# Nanobody variants against a bacterial polymerase beta nucleotidyltransferase domain-containing protein

The nanobody covered two adjoining surfaces of its target, a bacterial polymerase beta nucleotidyltransferase domain-containing protein: a helical face rich in aromatic side chains, and a strand with acidic residues on and beside it. All structures and changes in binding described here were computed, and none was measured experimentally.

Target sequence: MEEKALLDQVSDSQRSLYVTSTGLKMLLEKKEALIQLCEKFELERLYVFGSVLGHTFSEESDYDFLIKFKDIPFERYTDNYFALHEALESLLNRQIDLLTENSLSNKFFKDQITNSRLLLYAA

Starting nanobody (VHH): EVQLVESGGGLVQPGGSLTLSCAASGFFIGSGDNAWYRQAPGKKRELVAYIPINGRALYMKSVKGRFTISRDNAKNSVYLQMNSLRAEDTAVYYCAALGGQTARAYWGQGTLVTVSS

A model of the two together, with the target as the first chain:
């Protein structure tokens, strides 16, 4: 069961800042479709990070997503990864980066993402 | 540029063996998870074998005990050793990389394996 008000879990100050981003506004406009994809592909969590949260996001920018799947069998995990990547690119009409939490092995990179990310969905 | 290039496909008799190779360029193969998929004529692409970063390989039931996935980080490559081949193993085989350093899903062009007497 996913939470309909997932984006309302962001603090008021963070929400106000991030809602002014063109890229984040576009994501919020597709909130229902994003939730449906998270449910379909069995995500536990979906975050966005990178340029979409700041002033450098442009029409040429990729969306950077960080995900965690529910505890699902590996065959569904791999299939869901590729299908989700394709579905997100189709929904957002642009290239996207899709990192998984278990692939973050570089401590510096992991710390940067953890400190500058926005939770979009939690199951 | 990021590429995955499969090789080693061909025609083989039932019961035979074949080794597929997948060479990565433009990124480190060990930075993410890797998989082999296959697509038989008229069928959906299906997972065959999976090897996560930690190296503990997993296999679909149809190939377990006959196929072995491995990764050689020094050669920046992933392999699929296929033994005891059957007609139903006939397919285009695709190497895949998930996540990792480039944060993207990548596929190779595929290599055809035909198992026929």
């Amino acid at each position: 069961m996913e939470e309909k008000a997932l984006l309302d879990q962001v603090s008021d100050s963070q929400r106000s800042l991030y809602v002014t981003s063109t890229g984040l506004k576009m994501l919020l406009e597709k909130k229902e479709a994003l939730i449906q994809l998270c449910e379909k592909f069995e995500l536990e969590r979906l975050y966005v990070f990178g340029s979409v949260l700041g002033h450098t996001f442009s029409e040429e920018s990729d969306y950077d997503f960080l995900i965690k799947f529910k505890d699902i069998p590996f065959e569904r995990y791999t299939d869901n990864y590729f299908a989700l990547h394709e579905a997100l690119e189709s929904l957002l009409n642009r290239q996207i980066d899709l990192l998984t939490e278990n692939s973050l092995s570089n401590k510096f990179f992991k710390d940067q993402i953890t400190n500058s990310r926005l939770l979009l969905y939690a199951a | 540029e990021v590429q995955l290039v499969e090789s080693g496909g061909g025609l083989v008799q039932p019961g035979g063996s074949l080794t597929l190779s997948c060479a990565a360029s433009g990124f480190f193969i060990g930075s993410g998870d890797n998989a082999w998929y296959r697509q038989a004529p008229g069928k959906k692409r299906e997972l065959v074998a999976y090897i996560p970063i930690n190296g503990r390989a997993l296999y679909m039931k149809s190939v377990k005990g006959r196929f072995t996935i491995s990764r050689d980080n020094a050669k920046n490559s992933v392999y699929l050793q296929m033994n005891s081949l059957r007609a139903e193993d006939t397919a285009v085989y695709y190497c895949a990389a998930l996540g990792g350093q480039t944060a993207r899903a990548y596929w190779g062009q595929g290599t055809l394996v035909t198992v026929s007497s």

Numbering is sequential along each chain and follows no antibody scheme. Residues belong to the nanobody unless marked as the target's. Each variant was built from and compared with the current lead, initially the starting design.

## p.Asp33Met and p.Ala103Val

Asp33 in CDR1 grazed target Tyr77, while Ala103 in CDR3 lay against target Asp97 and Leu99 and shared a backbone hydrogen bond with target Leu98. With methionine and valine in their places, predicted binding was much weaker. No reliable complex was obtained, so neither substitution could be singled out.

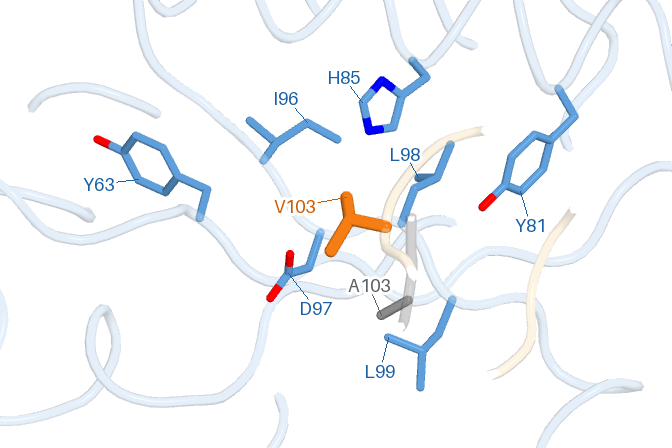
p.Ala103Val overlaid on the earlier pose, with the old side chain gray, the new one orange and target residues, including Asp97, Leu98 and Leu99, blue. Throughout, dashed lines are the polar contacts of just the one model drawn; the description keeps to bonds found in a majority of the models.

## p.Leu58Asn and p.Ala103Tyr

Leu58 in CDR2, which rested on target Phe74, became asparagine, and Ala103 on the target strand became tyrosine. The pair was predicted to be neutral. Asn58 still met target Phe74, while Tyr103 kept the strand contacts and reached target Phe109. An aromatic ring apparently fitted there, though without net benefit in this pairing.

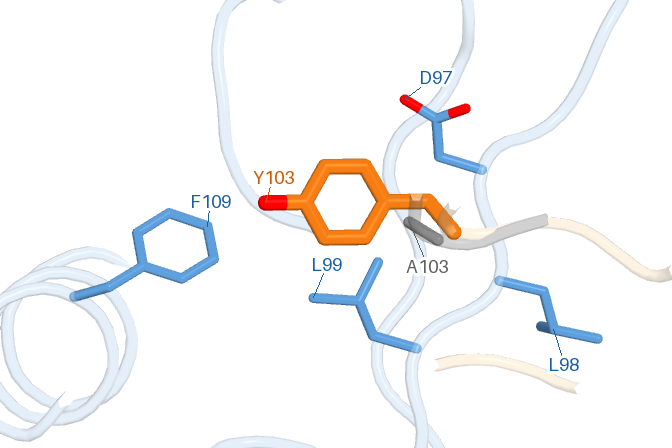
p.Ala103Tyr beside target Asp97, Leu98, Leu99 and Phe109.

## p.Arg104Tyr

Arg104 in CDR3 formed salt bridges with target Asp62 and Asp97, and hydrogen bonds with target Gln95 and the backbone of target Ile96. Predicted affinity decreased sharply with tyrosine, and the variant could not be placed with confidence. A neutral ring presumably could not replace a positive charge shared between two carboxylates.

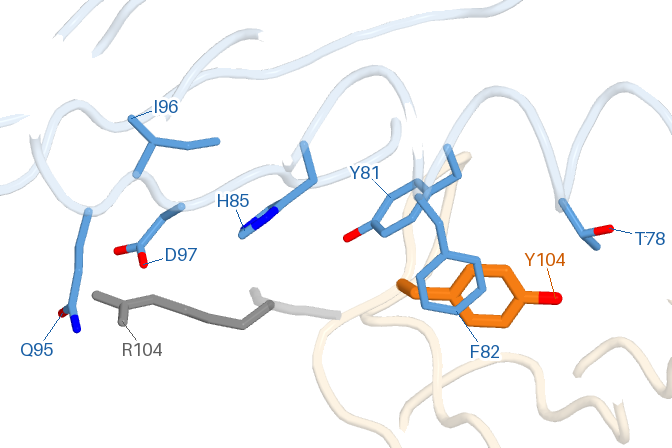
p.Arg104Tyr overlaid on the earlier pose, near target His85, Gln95, Ile96 and Asp97.

## p.Ala105Pro

Ala105 in CDR3 sat against target Tyr81 and Phe82. Proline was predicted to strengthen binding greatly, and this variant became the current lead. Pro105 retained both contacts and added target His85. Its ring probably fitted the aromatic surface more fully, and its restricted backbone may have steadied the loop.

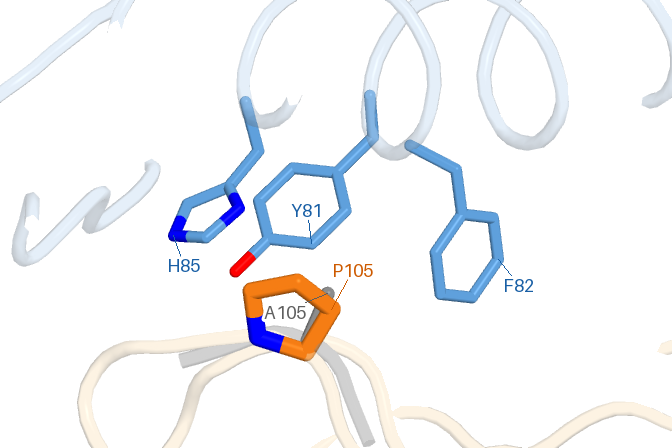
p.Ala105Pro with target Tyr81, Phe82 and His85.

## p.Ala103Gly and p.Arg104Asn

Glycine replaced Ala103 on the target strand, and asparagine replaced Arg104, the partner of target Asp62 and Asp97. The combination was predicted to be strongly deleterious and gave no dependable pose. Loss of the charge was a likely cause, although glycine could also have loosened the loop.

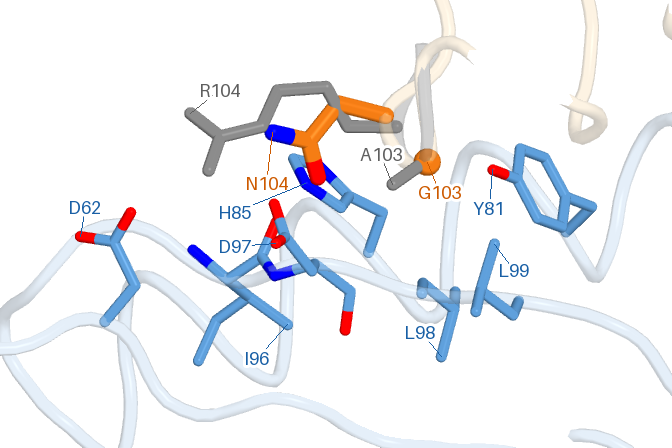
p.Ala103Gly and p.Arg104Asn overlaid on the earlier pose, near target Asp62, Asp97 and Leu99.

## p.Ala103Trp and p.Arg104Leu

The same two residues, which both contacted target Asp97, were exchanged for hydrophobic tryptophan and leucine. Predicted binding was far weaker, and the binding mode was uncertain. Leucine cannot form salt bridges, which may explain the loss, while any cost of the bulky tryptophan could not be separated out.

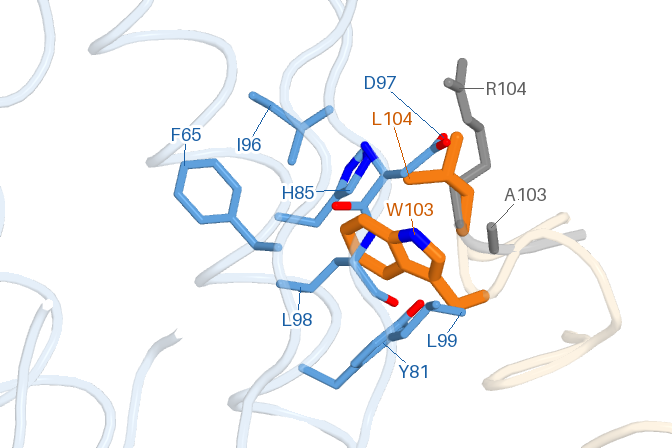
p.Ala103Trp and p.Arg104Leu overlaid on the earlier pose, near target Ile96, Asp97 and Leu99.

## p.Gly99Glu

Gly99 in CDR3 hydrogen-bonded through its backbone to target Tyr81. Introducing glutamate was predicted to weaken binding severely, and no credible complex emerged. There may have been no room for a side chain, or the loop may have needed a backbone conformation that glycine adopts most easily.

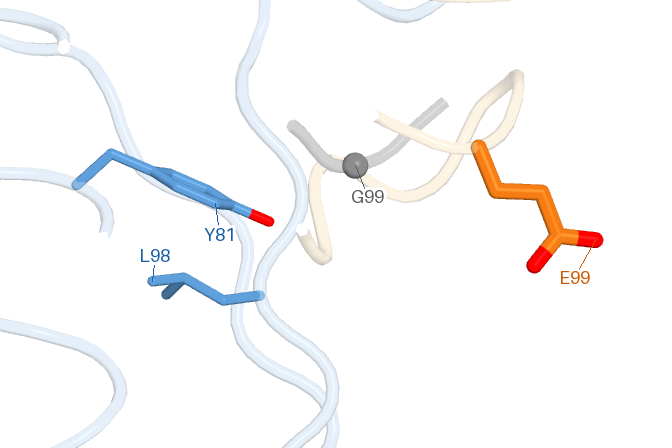
p.Gly99Glu overlaid on the earlier pose, near target Tyr81 and Leu98.

## p.Tyr50Val and p.Leu98Trp

Tyr50 in CDR2 covered target Phe74, Tyr77 and Thr78, and the nanobody's Leu98 in CDR3 met target Thr78, Tyr81 and Phe82. With valine and tryptophan, respectively, predicted affinity decreased steeply. The new contacts could not be trusted. Valine may have left a gap over the helix, tryptophan may have crowded it, or both.

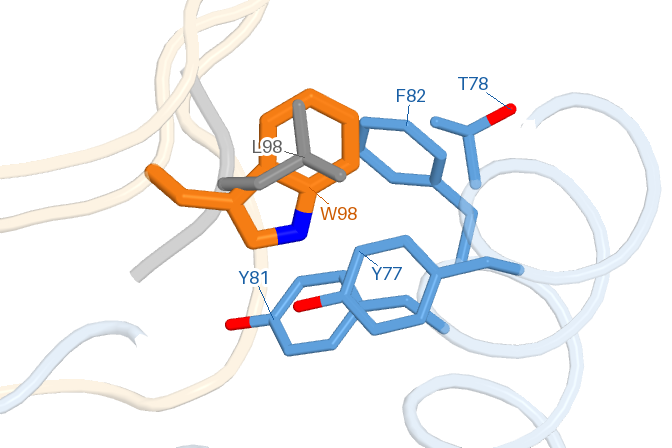
p.Leu98Trp overlaid on the earlier pose, near target Tyr77, Thr78, Tyr81 and Phe82.

## p.Ala97Leu and p.Ala103Tyr

Ala97 in CDR3, in marginal contact with target Phe82, became leucine, and Ala103 on the target strand became tyrosine. Predicted binding was stronger, and both were carried forward. Tyr103 again reached target Phe109, Leu97 remained peripheral, and Gly99 lost its hydrogen bond to target Tyr81. Since the earlier pair containing Tyr103 had been neutral, Leu97 may have helped by supporting the loop, but it was not tested alone.

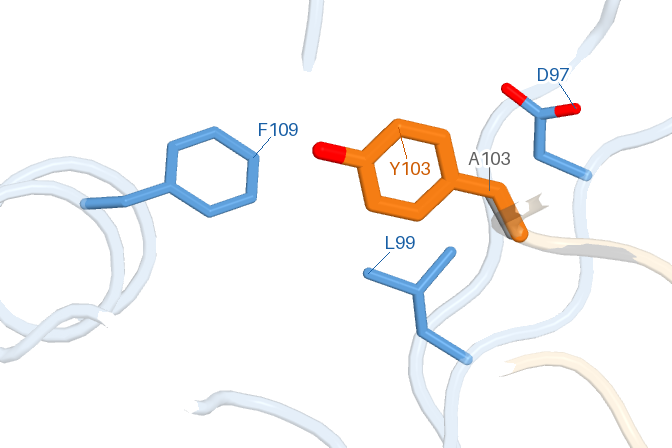
p.Ala103Tyr with target Asp97, Leu99 and Phe109.

## p.Ser31Gly and p.Asp33Glu

In CDR1, Ser31 had no persistent target contact and Asp33 only brushed target Tyr77. Changing them to glycine and glutamate was predicted to be beneficial, and the current lead acquired both. Glu33 lay against target Tyr77 and hydrogen-bonded to it, whereas Gly31 stayed unengaged. The extra methylene plausibly brought the carboxylate within reach, though glycine may also have contributed.

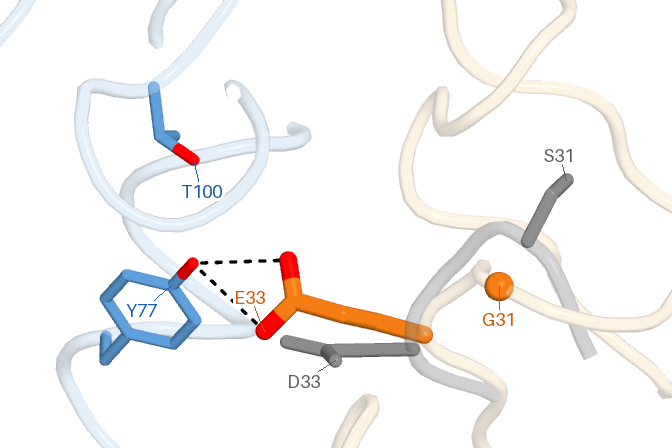
p.Ser31Gly and p.Asp33Glu with target Tyr77 and Thr100.

## p.Glu33Val and p.Leu58Met

Valine replaced Glu33, the partner of target Tyr77, and methionine replaced Leu58 on target Phe74. A large decrease in predicted affinity followed. Val33 touched target Phe74 instead of Tyr77, Met58 made no lasting contact, and Arg104 gained one with target His85. The lost hydrogen bond and the lost packing at position 58 could each have mattered.

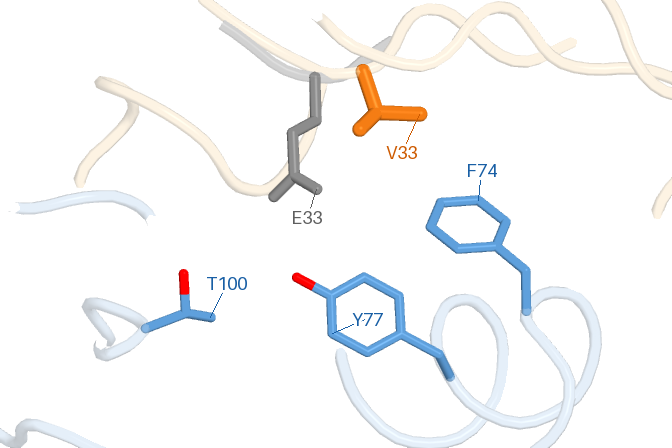
p.Glu33Val with target Phe74, Tyr77 and Thr100.

## p.Gly99Tyr

In the current lead, Gly99 only skimmed target Tyr81. Tyrosine was predicted to be highly deleterious and left the pose unresolved. Because the backbone hydrogen bond was already absent, glycine's value probably lay in its small size or conformational freedom.

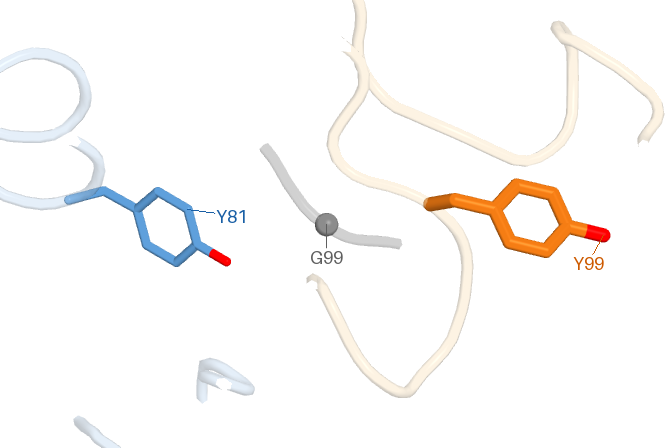
p.Gly99Tyr beside target Tyr81.

## p.Leu58Lys and p.Tyr103His

Leu58 on target Phe74 became lysine, and Tyr103, against target Asp97, Leu99 and Phe109, became histidine. Predicted binding was essentially unchanged, and neither was adopted. Both new residues preserved the existing contacts, suggesting that lysine's aliphatic stem could stand in for leucine, and one flat ring for another.

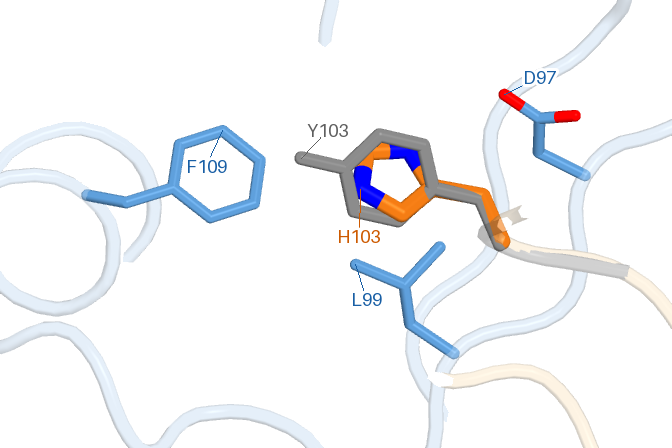
p.Tyr103His with target Asp97, Leu99 and Phe109.

## p.Tyr59Ala

Tyr59 in CDR2 made only glancing contact with target Phe74. Truncation to alanine was predicted to be neutral, and the current lead was retained. Ala59 remained marginal, while Leu47 picked up target Thr78 and Ile53 met target Ser103. The ring seemed to contribute little to the interface.

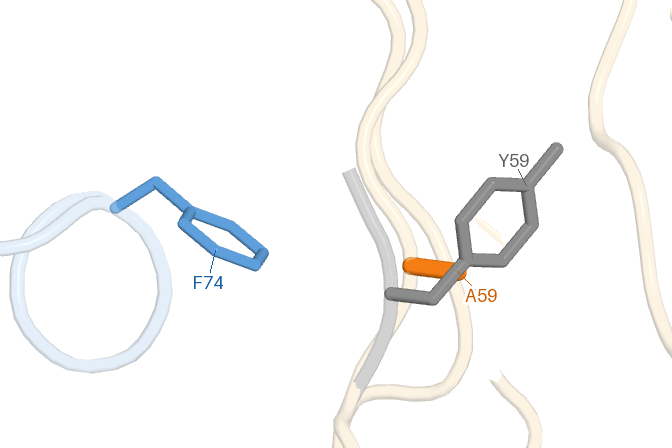
p.Tyr59Ala beside target Phe74.

## p.Leu97Ala and p.Pro105Ala

Leu97, at the edge of target Phe82, and Pro105, on target Tyr81, Phe82 and His85, both reverted to alanine. This was predicted to weaken binding. The contacts did not explain why: the alanines kept the same partners, and Gly99 and Arg104 regained hydrogen bonds to target Tyr81 and Ile96, respectively. A less well supported CDR3 was one possibility.

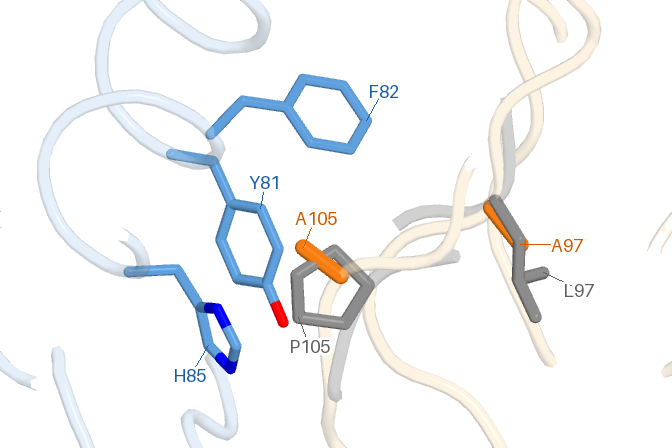
p.Leu97Ala and p.Pro105Ala with target Tyr81, Phe82 and His85.

## p.Leu97Ala and p.Gly99Asp

Leu97 and Gly99, which lightly touched target Phe82 and Tyr81, respectively, became alanine and aspartate. Predicted affinity decreased greatly, with no reliable placement on the target. The result matched those for other side chains at position 99, although removing Leu97 may have added to it.

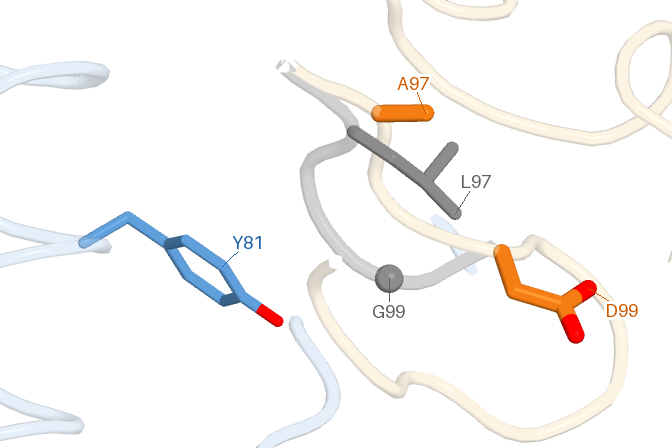
p.Leu97Ala and p.Gly99Asp overlaid on the earlier pose, near target Tyr81.

## p.Gly99Glu and p.Tyr103Phe

Glutamate replaced Gly99 near target Tyr81, and phenylalanine replaced Tyr103 on target Asp97, Leu99 and Phe109. Predicted binding was much weaker, and the complex was poorly defined. Glutamate was the likelier cause, since it had a similar effect alone and phenylalanine removed only a hydroxyl group.

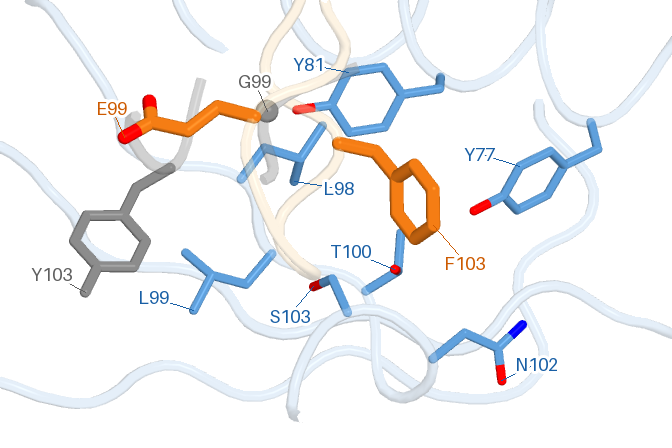
p.Gly99Glu and p.Tyr103Phe overlaid on the earlier pose, near target Tyr77, Tyr81, Leu98 and Leu99.

## p.Tyr103Leu and p.Arg104Ser

Tyr103 on the target strand became leucine, and Arg104, which bridged target Asp62 and Asp97, became serine. Together they were predicted to be deleterious. Leu103 traded the former contacts for a hydrogen bond from its backbone to target Asp97, and Ser104 had no stable partner. Gly99 regained its bond to target Tyr81, which apparently could not offset the lost packing and salt bridges.

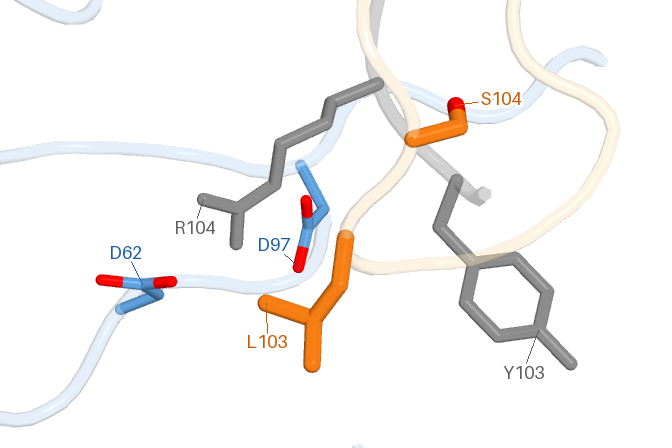
p.Tyr103Leu and p.Arg104Ser near target Asp62 and Asp97, with the earlier nanobody overlaid on the new pose.

## The final design and the target's preferences

The best design carried p.Ser31Gly, p.Asp33Glu, p.Ala97Leu, p.Ala103Tyr and p.Ala105Pro. Its interface was modelled with confidence, and its predicted binding was far stronger than that of the starting nanobody.

Final sequence: EVQLVESGGGLVQPGGSLTLSCAASGFFIGGGENAWYRQAPGKKRELVAYIPINGRALYMKSVKGRFTISRDNAKNSVYLQMNSLRAEDTAVYYCALLGGQTYRPYWGQGTLVTVSS

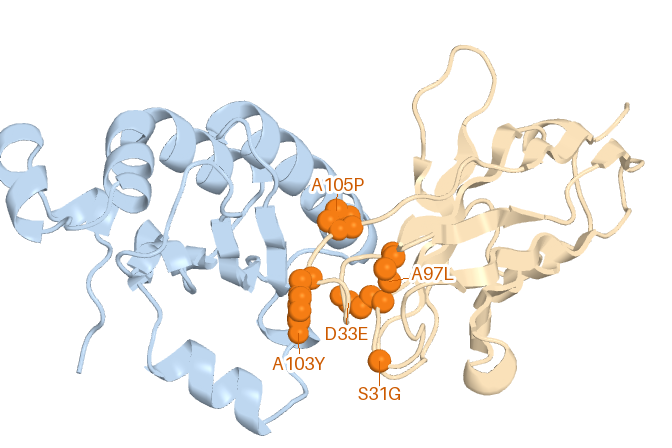
The final complex, with the target pale blue, the nanobody pale orange and side chains that differ from the start as orange spheres.

On the helical face, the predictions favored broad nonpolar coverage. Leu47, Tyr50, Leu58 and Met60 surrounded target Phe74, while Tyr37, Ala96, Leu98, Pro105 and Trp107 gathered around target Phe82. Proline at 105 gave the only gain traceable to a single substitution. Hydrogen bonds came from Tyr37, to target Thr78 and Asp79, and from a glutamate at 33 long enough to reach target Tyr77.

Along the strand, they favored arginine at 104, paired with target Asp62 and Asp97, and a residue at 103 that kept the backbone bond to target Leu98, with tyrosine or histidine also reaching target Phe109. Position 59 tolerated alanine, and position 58 accepted asparagine or lysine in paired substitutions. The predictions argued most clearly against any replacement of Gly99 or Arg104, and also against combining a smaller residue at 50 with a bulkier one at 98. Hydrophobic residues at 33 appeared unfavorable too, though they were tested only alongside other substitutions.